The surface that the binder covered was mostly helical, a patch of charged and polar side chains with a hydrophobic spot on a nearby loop. It belonged to the putative metal-dependent hydrolase OB0413 from Oceanobacillus iheyensis. The binder was a nanobody of 123 residues that met this patch with all three binding loops, CDR1, CDR2 and CDR3.

Target sequence: MDVRFPIGKLQVPEKVTIEDIHEWLKQIETYTNRLGETVNSLNDEELSKTYREGSWDIRQLVHHIADSQLNMYQRLKLALTDESPTVPAFDQEKWAIQPDTNLPVETSIKMLEGINERIVSLGYRLTEEQLDQSFVHQINGEISVASKVAKLAWHEEHHLAHIKIALSNNSGS

Starting nanobody: QLQLQESGPGLVKPSETLSLTCTVSGGSISSGSYYWGWIRQPPGKGLEWIGYIYTRGSTYYNPSLENRVTISVDTSKNQFSLKLSSVTAADTAVYYCAREGYSFKRGYSFDYRGQGTLVTVSS

Predicted complex (target, then binder):
């Protein structure tokens, strides 16, 4: 088993349906509470556990989930409001070591509550035309609104799986 | 421990509205981790999802029933309800209330349901 991808890599159907979108939104809708139930009672020792040698610890993972949802939510709205916007890359390794990542995980849970509620509200109001809107990447082709919704759901679940691995065993075993 | 209990009339006349209530004990319906919903099993047939509701707003209905179904929540009573309008004999079934949760291993599945209540649609 590859602990780097405990739920597999993101797979987006070539034709995304409204039902696919709704399934991903359901994952997002309950996620913040499921994450909070997993991490809000953890002490500092538990938050320092890792899912593999050299990986981020649980505290870093929670803050990374919030940072990533925020960035991807902004990209979703840019895709819907602009024509072919260029979005900046962000260096997630450097983000994960900024001083604000030492804050309690509750701060990122609070961020996620607002961000995910807005993603869900926006997502259920997407039209079929909007799902097929895309931006042309110079090398990698189009990135559609539909695939961004899929990634929003998958990325959160991907890292919740990492957190559960870190909690369920000794990280260096 | 979480328990779900259906209540409501067991006999409904054709063209009227079937109305059931699920009372939840041992847990909170206001939990943001779960959906709450209804399934049914007509005689000799498999289980059929009717729909479910997220306490803070979203409802999800089986497309075959969506024009006739309403699911609502009353957090002050820790209850949720089903109304199915314009019933016919085809709506005769055992009705269960249920909680639906998500895990990456199993996807969406119910993990608790009531004992079920038979509703017969008959003159």
């Amino acid at each position: 088993m590859d602990v780097r991808f405990p739920i597999g890599k993101l797979q987006v159907p070539e034709k995304v349906t409204i039902e696919d979108i709704h399934e991903w939104l359901k994952q997002i809708e309950t996620y913040t509470n499921r994450l909070g139930e997993t991490v809000n009672s953890l002490n500092d020792e538990e938050l320092s556990k890792t899912y593999r040698e050299g990986s981020w610890d649980i505290r870093q993972l929670v803050h990374h989930i919030a940072d990533s949802q925020l960035n991807m939510y902004q990209r979703l709205k840019l895709a819907l409001t602009d024509e072919s916007p260029t979005v900046p890359a962000f260096d997630q390794e450097k983000w994960a070591i900024q001083p604000d990542t030492n804050l309690p995980v509750e701060t990122s849970i609070k961020m996620l509550e607002g961000i995910n509620e807005r993603i869900v509200s926006l997502g259920y109001r997407l039209t079929e035309e909007q799902l097929d809107q895309s931006f042309v990447h110079q090398i990698n082709g189009e990135i559609s609104v539909a695939s961004k919704v899929a990634k929003l759901a998958w990325h959160e679940e991907h890292h919740l799986a990492h957190i559960k691995i870190a909690l369920s065993n000794n990280s260096g075993s | 421990q979480l328990q779900l209990q259906e209540s409501g009339p067991g006999l409904v006349k054709p063209s009227e509205t079937l109305s059931l209530t699920c009372t939840v004990s041992g847990g909170s319906i206001s939990s943001g981790s779960y959906y709450w919903g209804w399934i049914r099993q007509p005689p000799g047939k498999g289980l059929e999802w009717i729909g479910y509701i997220y306490t803070r707003g979203s409802t999800y209905y089986n497309p075959s029933l969506e024009n006739r179904v309403t699911i609502s929540v009353d957090t002050s009573k820790n209850q949720f309800s089903l109304k199915l309008s314009s019933v016919t004999a085809a709506d005769t079934a055992v009705y269960y209330c249920a909680r639906e949760g998500y895990s990456f291993k199993r996807g969406y599945s119910f993990d608790y349901r009531g004992q079920g209540t038979l509703v017969t649609v008959s003159s």

Residues are numbered sequentially along each chain, not by an antibody scheme. All structures and outcomes described here were computed rather than measured.

Trial 1 made the mutation G32Q in CDR1, where the backbone of Gly32 hydrogen-bonded to the target's Asn33. Relative to the starting design, G32Q was predicted to bind worse. The variant could not be placed reliably on the target, so its contacts offered no explanation, though the loop may have needed glycine's small size or flexibility. The starting sequence remained the working design.

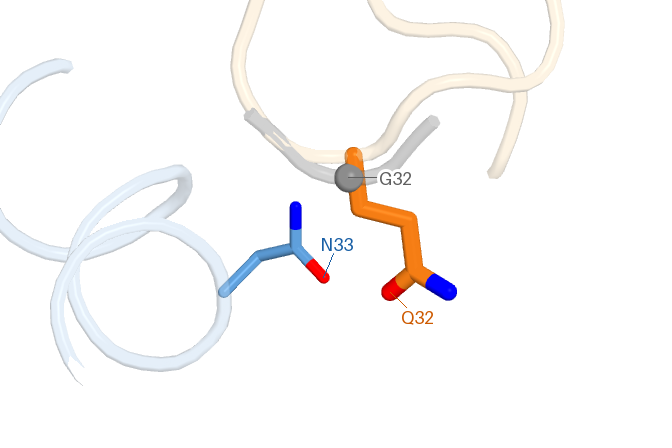
G32Q beside target Asn33, with the old side chain gray, the new one orange and the target blue. Here and below, any dashes link polar atoms that lie close in one sampled model; only those that persist from model to model count as bonds in the text.

Trial 2 combined Y52H+F104Y. In CDR2, Tyr52 lay against the target's Lys26 and hydrogen-bonded to it, while Phe104 in CDR3 rested on target Ile7 and Ala161. Predicted binding was essentially unaffected, and the pair was dropped. His52 only grazed Lys26, the binder's Tyr60 lost its packing on that lysine, and Tyr104 kept Ile7. The lost contacts were apparently dispensable or compensated.

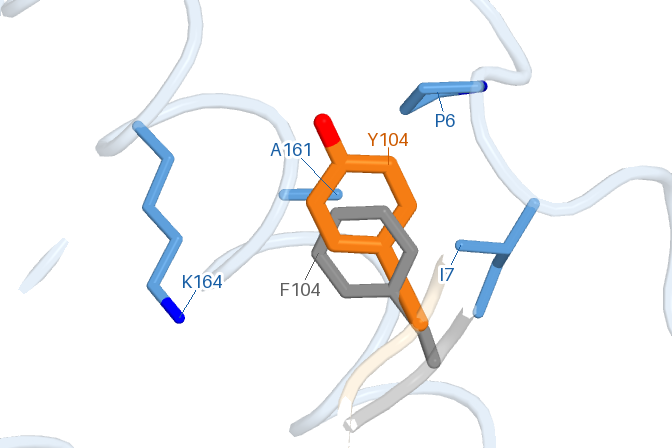
F104Y with target Pro6, Ile7, Ala161 and Lys164.

Trial 3 tested S33H in CDR1, where Ser33 hydrogen-bonded to the target's Glu37. The variant's computed affinity sank far below that of the working design. No dependable binding arrangement emerged. A bulky ring plausibly could not fit where a small hydroxyl had met the carboxylate, and serine stayed.

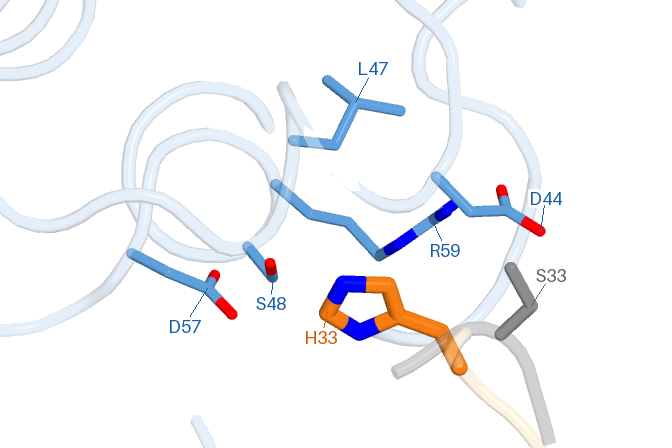
S33H, with the old binder laid onto the new pose, near target Asp44, Leu47, Ser48, Asp57 and Arg59.

Trial 4 introduced Y52H+T55Y in CDR2, replacing the tyrosine on target Lys26 and a threonine with no lasting target contact. The modelled complex was far tighter, and this became the working design. His52 packed against Lys26 without a hydrogen bond, Tyr55 found no steady partner, and the binder's Tyr108 lost its packing on target Gln27. These contacts did not explain the gain. An effect on loop shape was possible, but neither mutation was tested alone.

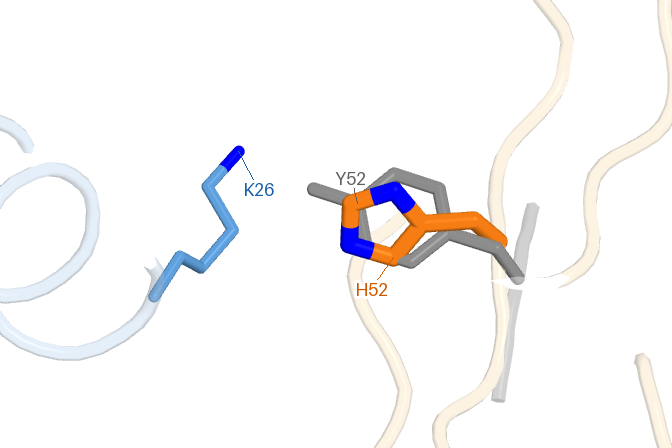
Y52H beside target Lys26.

Trial 5 made S31T+G37S+K105P. Ser31 in CDR1 brushed the target's Glu37, while the binder's Gly37 and Lys105 had no regular partner on the target. By the model's reckoning, the variant was about as good a binder as the working design, which stood. Thr31 still brushed Glu37, and the other two remained unengaged. The binder's Tyr108 gained contacts with target Glu23, perhaps offsetting packing lost by its Tyr54 and Tyr102.

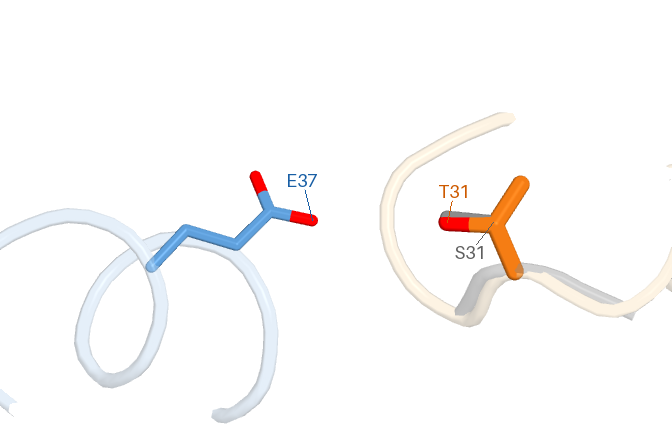
S31T beside target Glu37.

Trial 6 paired S103T+K105P, at two CDR3 positions that made no steady contact with the target. Relative to the working design, the pair was predicted to bind worse and was discarded. Neither new residue engaged the target. Branched threonine and rigid proline may have altered the loop's preferred shape.

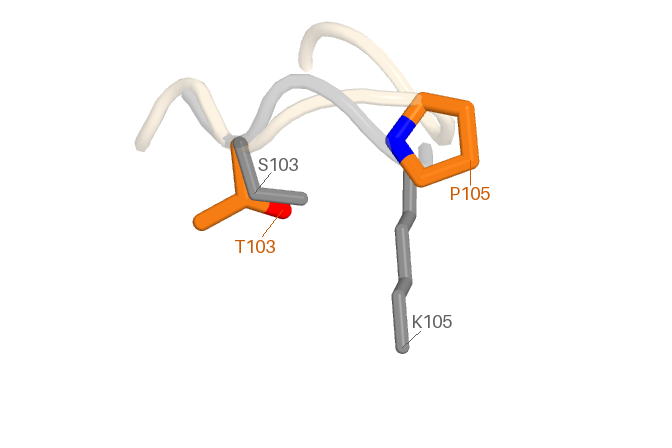
S103T+K105P, with no target residue close enough to be drawn.

Trial 7 tried S64K+K105P. Ser64 lay in the framework and, like Lys105, had no consistent hold on the target. Predicted binding probably suffered, so the working design was retained. Both new residues stayed out of contact, and the binder's Tyr54 gained a hydrogen bond to target Asn33, leaving the apparent loss unexplained.

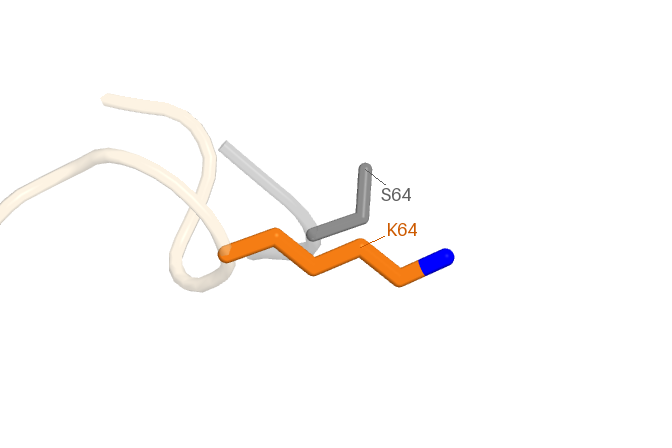
S64K, with no target residue near enough to show.

Trial 8 returned to the two unengaged CDR3 positions with S103D+K105P. The variant's computed affinity fell below that of the working design, and it was set aside. Asp103 only skimmed the target's Lys164, forming no salt bridge. Both replacements of Ser103 had now lost ground, suggesting that serine suited this loop, although each had come with K105P.

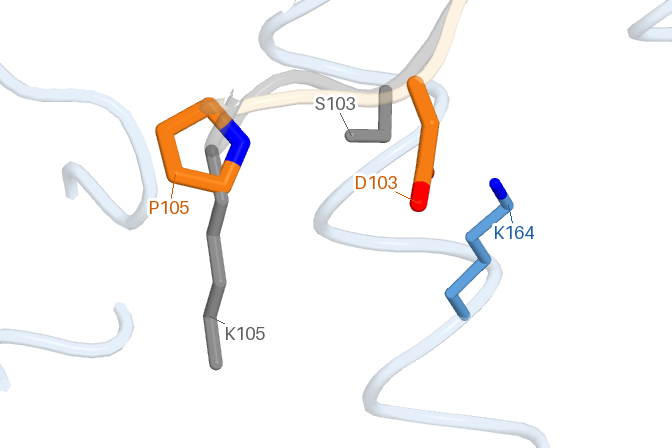
S103D+K105P with target Lys164.

Trial 9 altered CDR3 with F104W+K105P+R106K+Y108W. Phe104 rested on target Ile7, and Lys105 and Arg106 had no steady partners. Tyr108 packed against target Lys26 and hydrogen-bonded to its backbone and to target Thr30. With these mutations, the modelled complex was slightly tighter, and all four entered the working design. Trp104 kept Ile7, Pro105 and Lys106 remained unengaged, and Trp108 lay across target Lys26 and Gln27 without either hydrogen bond. Larger rings may have buried more surface, but no single mutation could be credited.

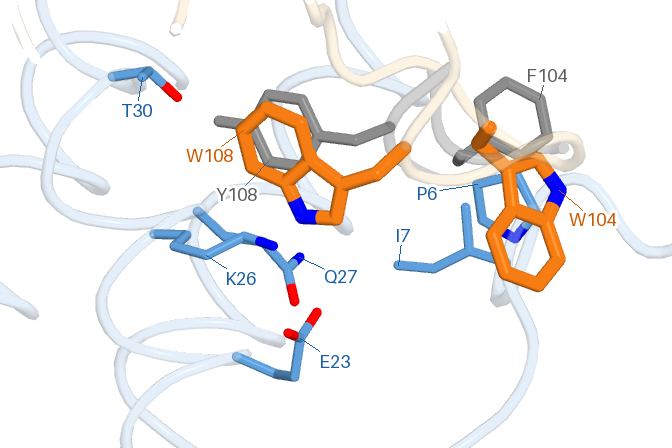
Y108W and F104W with target Pro6, Ile7, Glu23, Lys26, Gln27 and Thr30.

Trial 10 made Y54N in CDR2, where Tyr54 leaned on the target's Glu29 and hydrogen-bonded to its backbone. By the model's reckoning, the variant was a far weaker binder, so tyrosine stayed. Asn54 still hydrogen-bonded to Glu29 but no longer packed against it. Although Trp104 gained target Pro6, the binder lost hydrogen bonds from Tyr35, Ser58 and Tyr102 to the target's Lys26 backbone, Glu29 and Gln27, respectively. The ring therefore seemed to help seat all three loops on the helix.

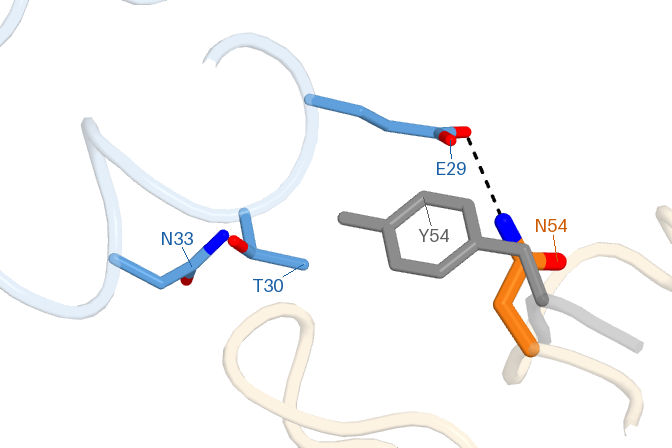
Y54N with target Glu29, Thr30 and Asn33.

Trial 11 tested W108Y, replacing the tryptophan that covered target Lys26 and Gln27. Relative to the working design, W108Y was predicted to bind slightly better and was carried forward. The restored tyrosine packed on Lys26 and recovered its hydrogen bonds to that residue's backbone and to target Thr30. On this polar stretch, a ring bearing a hydroxyl appeared more useful than a larger ring.

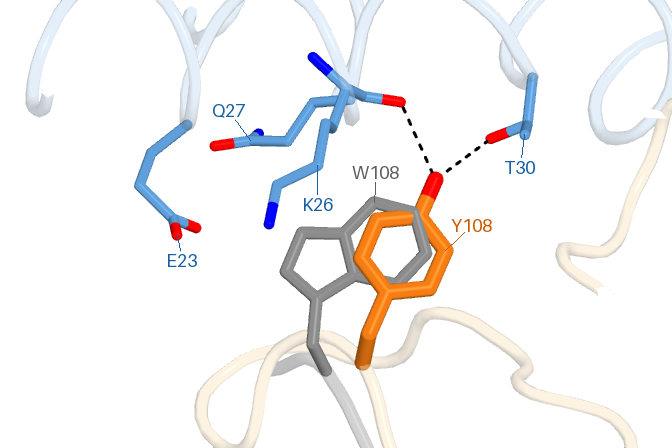
W108Y with target Glu23, Lys26, Gln27 and Thr30.

Trial 12 combined S33N+Y60D. The binder's Ser33 now hydrogen-bonded to target Glu37 and the backbone of target Arg34, while Tyr60 in CDR2 lightly touched target His22 and Lys26. Predicted binding suffered, and neither mutation was kept. The new asparagine held Glu37 and packed against the target's Asn33 and Arg34, but lost the backbone bond. Asp60 formed a salt bridge with Lys26 yet sat near the target's Glu23. Either the lost bond or repulsion between the two acids could have been responsible.

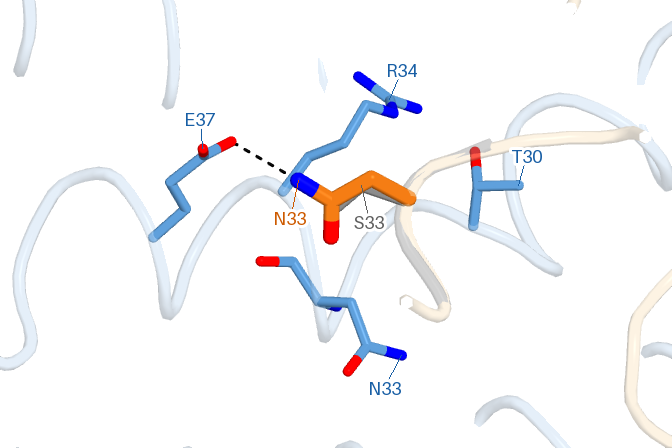
S33N with target Thr30, Asn33, Arg34 and Glu37.

Trial 13 made S33L+W104M, changing the serine bonded to target Arg34 and Glu37 and the tryptophan on target Ile7. The variant's computed affinity sank below that of the working design, which stood. Leu33 packed against the target's Asn33, Arg34 and Glu37 without hydrogen bonds, and Met104 still reached Ile7. New contacts from the binder's Gly32 and Tyr60 did not compensate. Placing a hydrophobic group against charged residues was a likely cost, though losing the ring at 104 may have contributed.

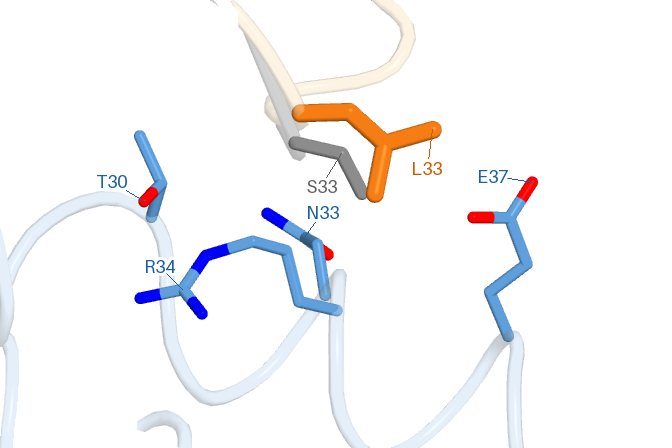
S33L with target Thr30, Asn33, Arg34 and Glu37.

Trial 14 introduced Y102W+W104F+K106R in CDR3. Tyr102 lay against target Gln27, Arg34 and Glu157 and hydrogen-bonded to Gln27, Trp104 rested on target Ile7, and Lys106 had no steady partner. The modelled complex was about as tight as before, so the mutations were not adopted. Trp102 kept the packing without the hydrogen bond, Phe104 kept Ile7, and Arg106 stayed unengaged. The binder's Tyr60 gained contacts with target Lys26, Glu29 and Tyr124. Both mutated aromatic positions seemed to tolerate a different ring.

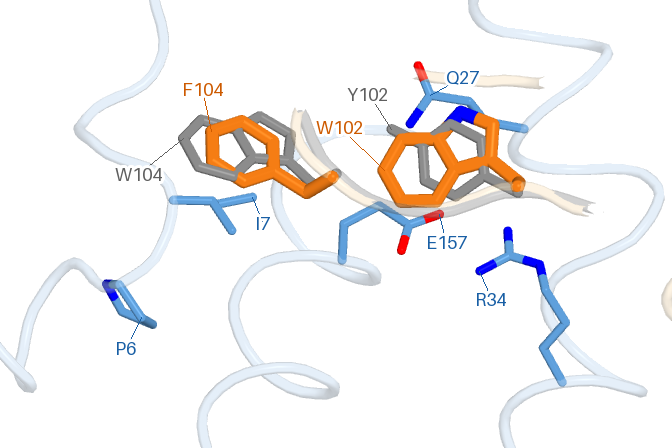
Y102W and W104F with target Pro6, Ile7, Gln27, Arg34 and Glu157.

The best design was the one from trial 11, carrying Y52H+T55Y+F104W+K105P+R106K. It was predicted to bind far better than the start, with moderate confidence in the modelled interface.

Final nanobody: QLQLQESGPGLVKPSETLSLTCTVSGGSISSGSYYWGWIRQPPGKGLEWIGHIYYRGSTYYNPSLENRVTISVDTSKNQFSLKLSSVTAADTAVYYCAREGYSWPKGYSFDYRGQGTLVTVSS

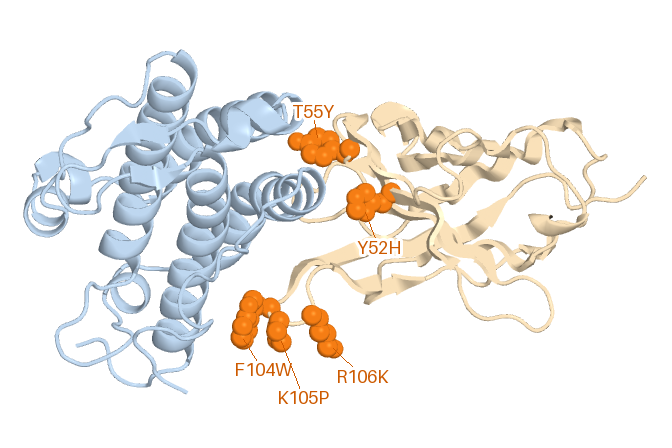
The whole final complex, with the target pale blue, the binder pale orange and side chains that differ from the start as orange spheres.

The predictions favored a binder that laid hydrogen-bonding aromatic rings along the target helix from Lys26 to Arg34. The binder's Tyr35, Tyr54, Tyr102 and Tyr108 filled this role, with the clearest evidence for tyrosine at 54 and a slight preference for it over tryptophan at 108. The predictions also favored a small hydroxyl at binder position 33, facing target Glu37, and accepted several aromatic rings at 104, over target Ile7. In CDR2, His52 and Tyr55 were favored as a pair, while Ser58 hydrogen-bonded to target Glu29 and Arg56 formed a salt bridge with target Glu117. The changes to avoid, by these predictions, were glutamine for Gly32, larger side chains for Ser33, loss of the ring at 54 and, less certainly, an acid at 60 or replacement of Ser103 alongside Pro105.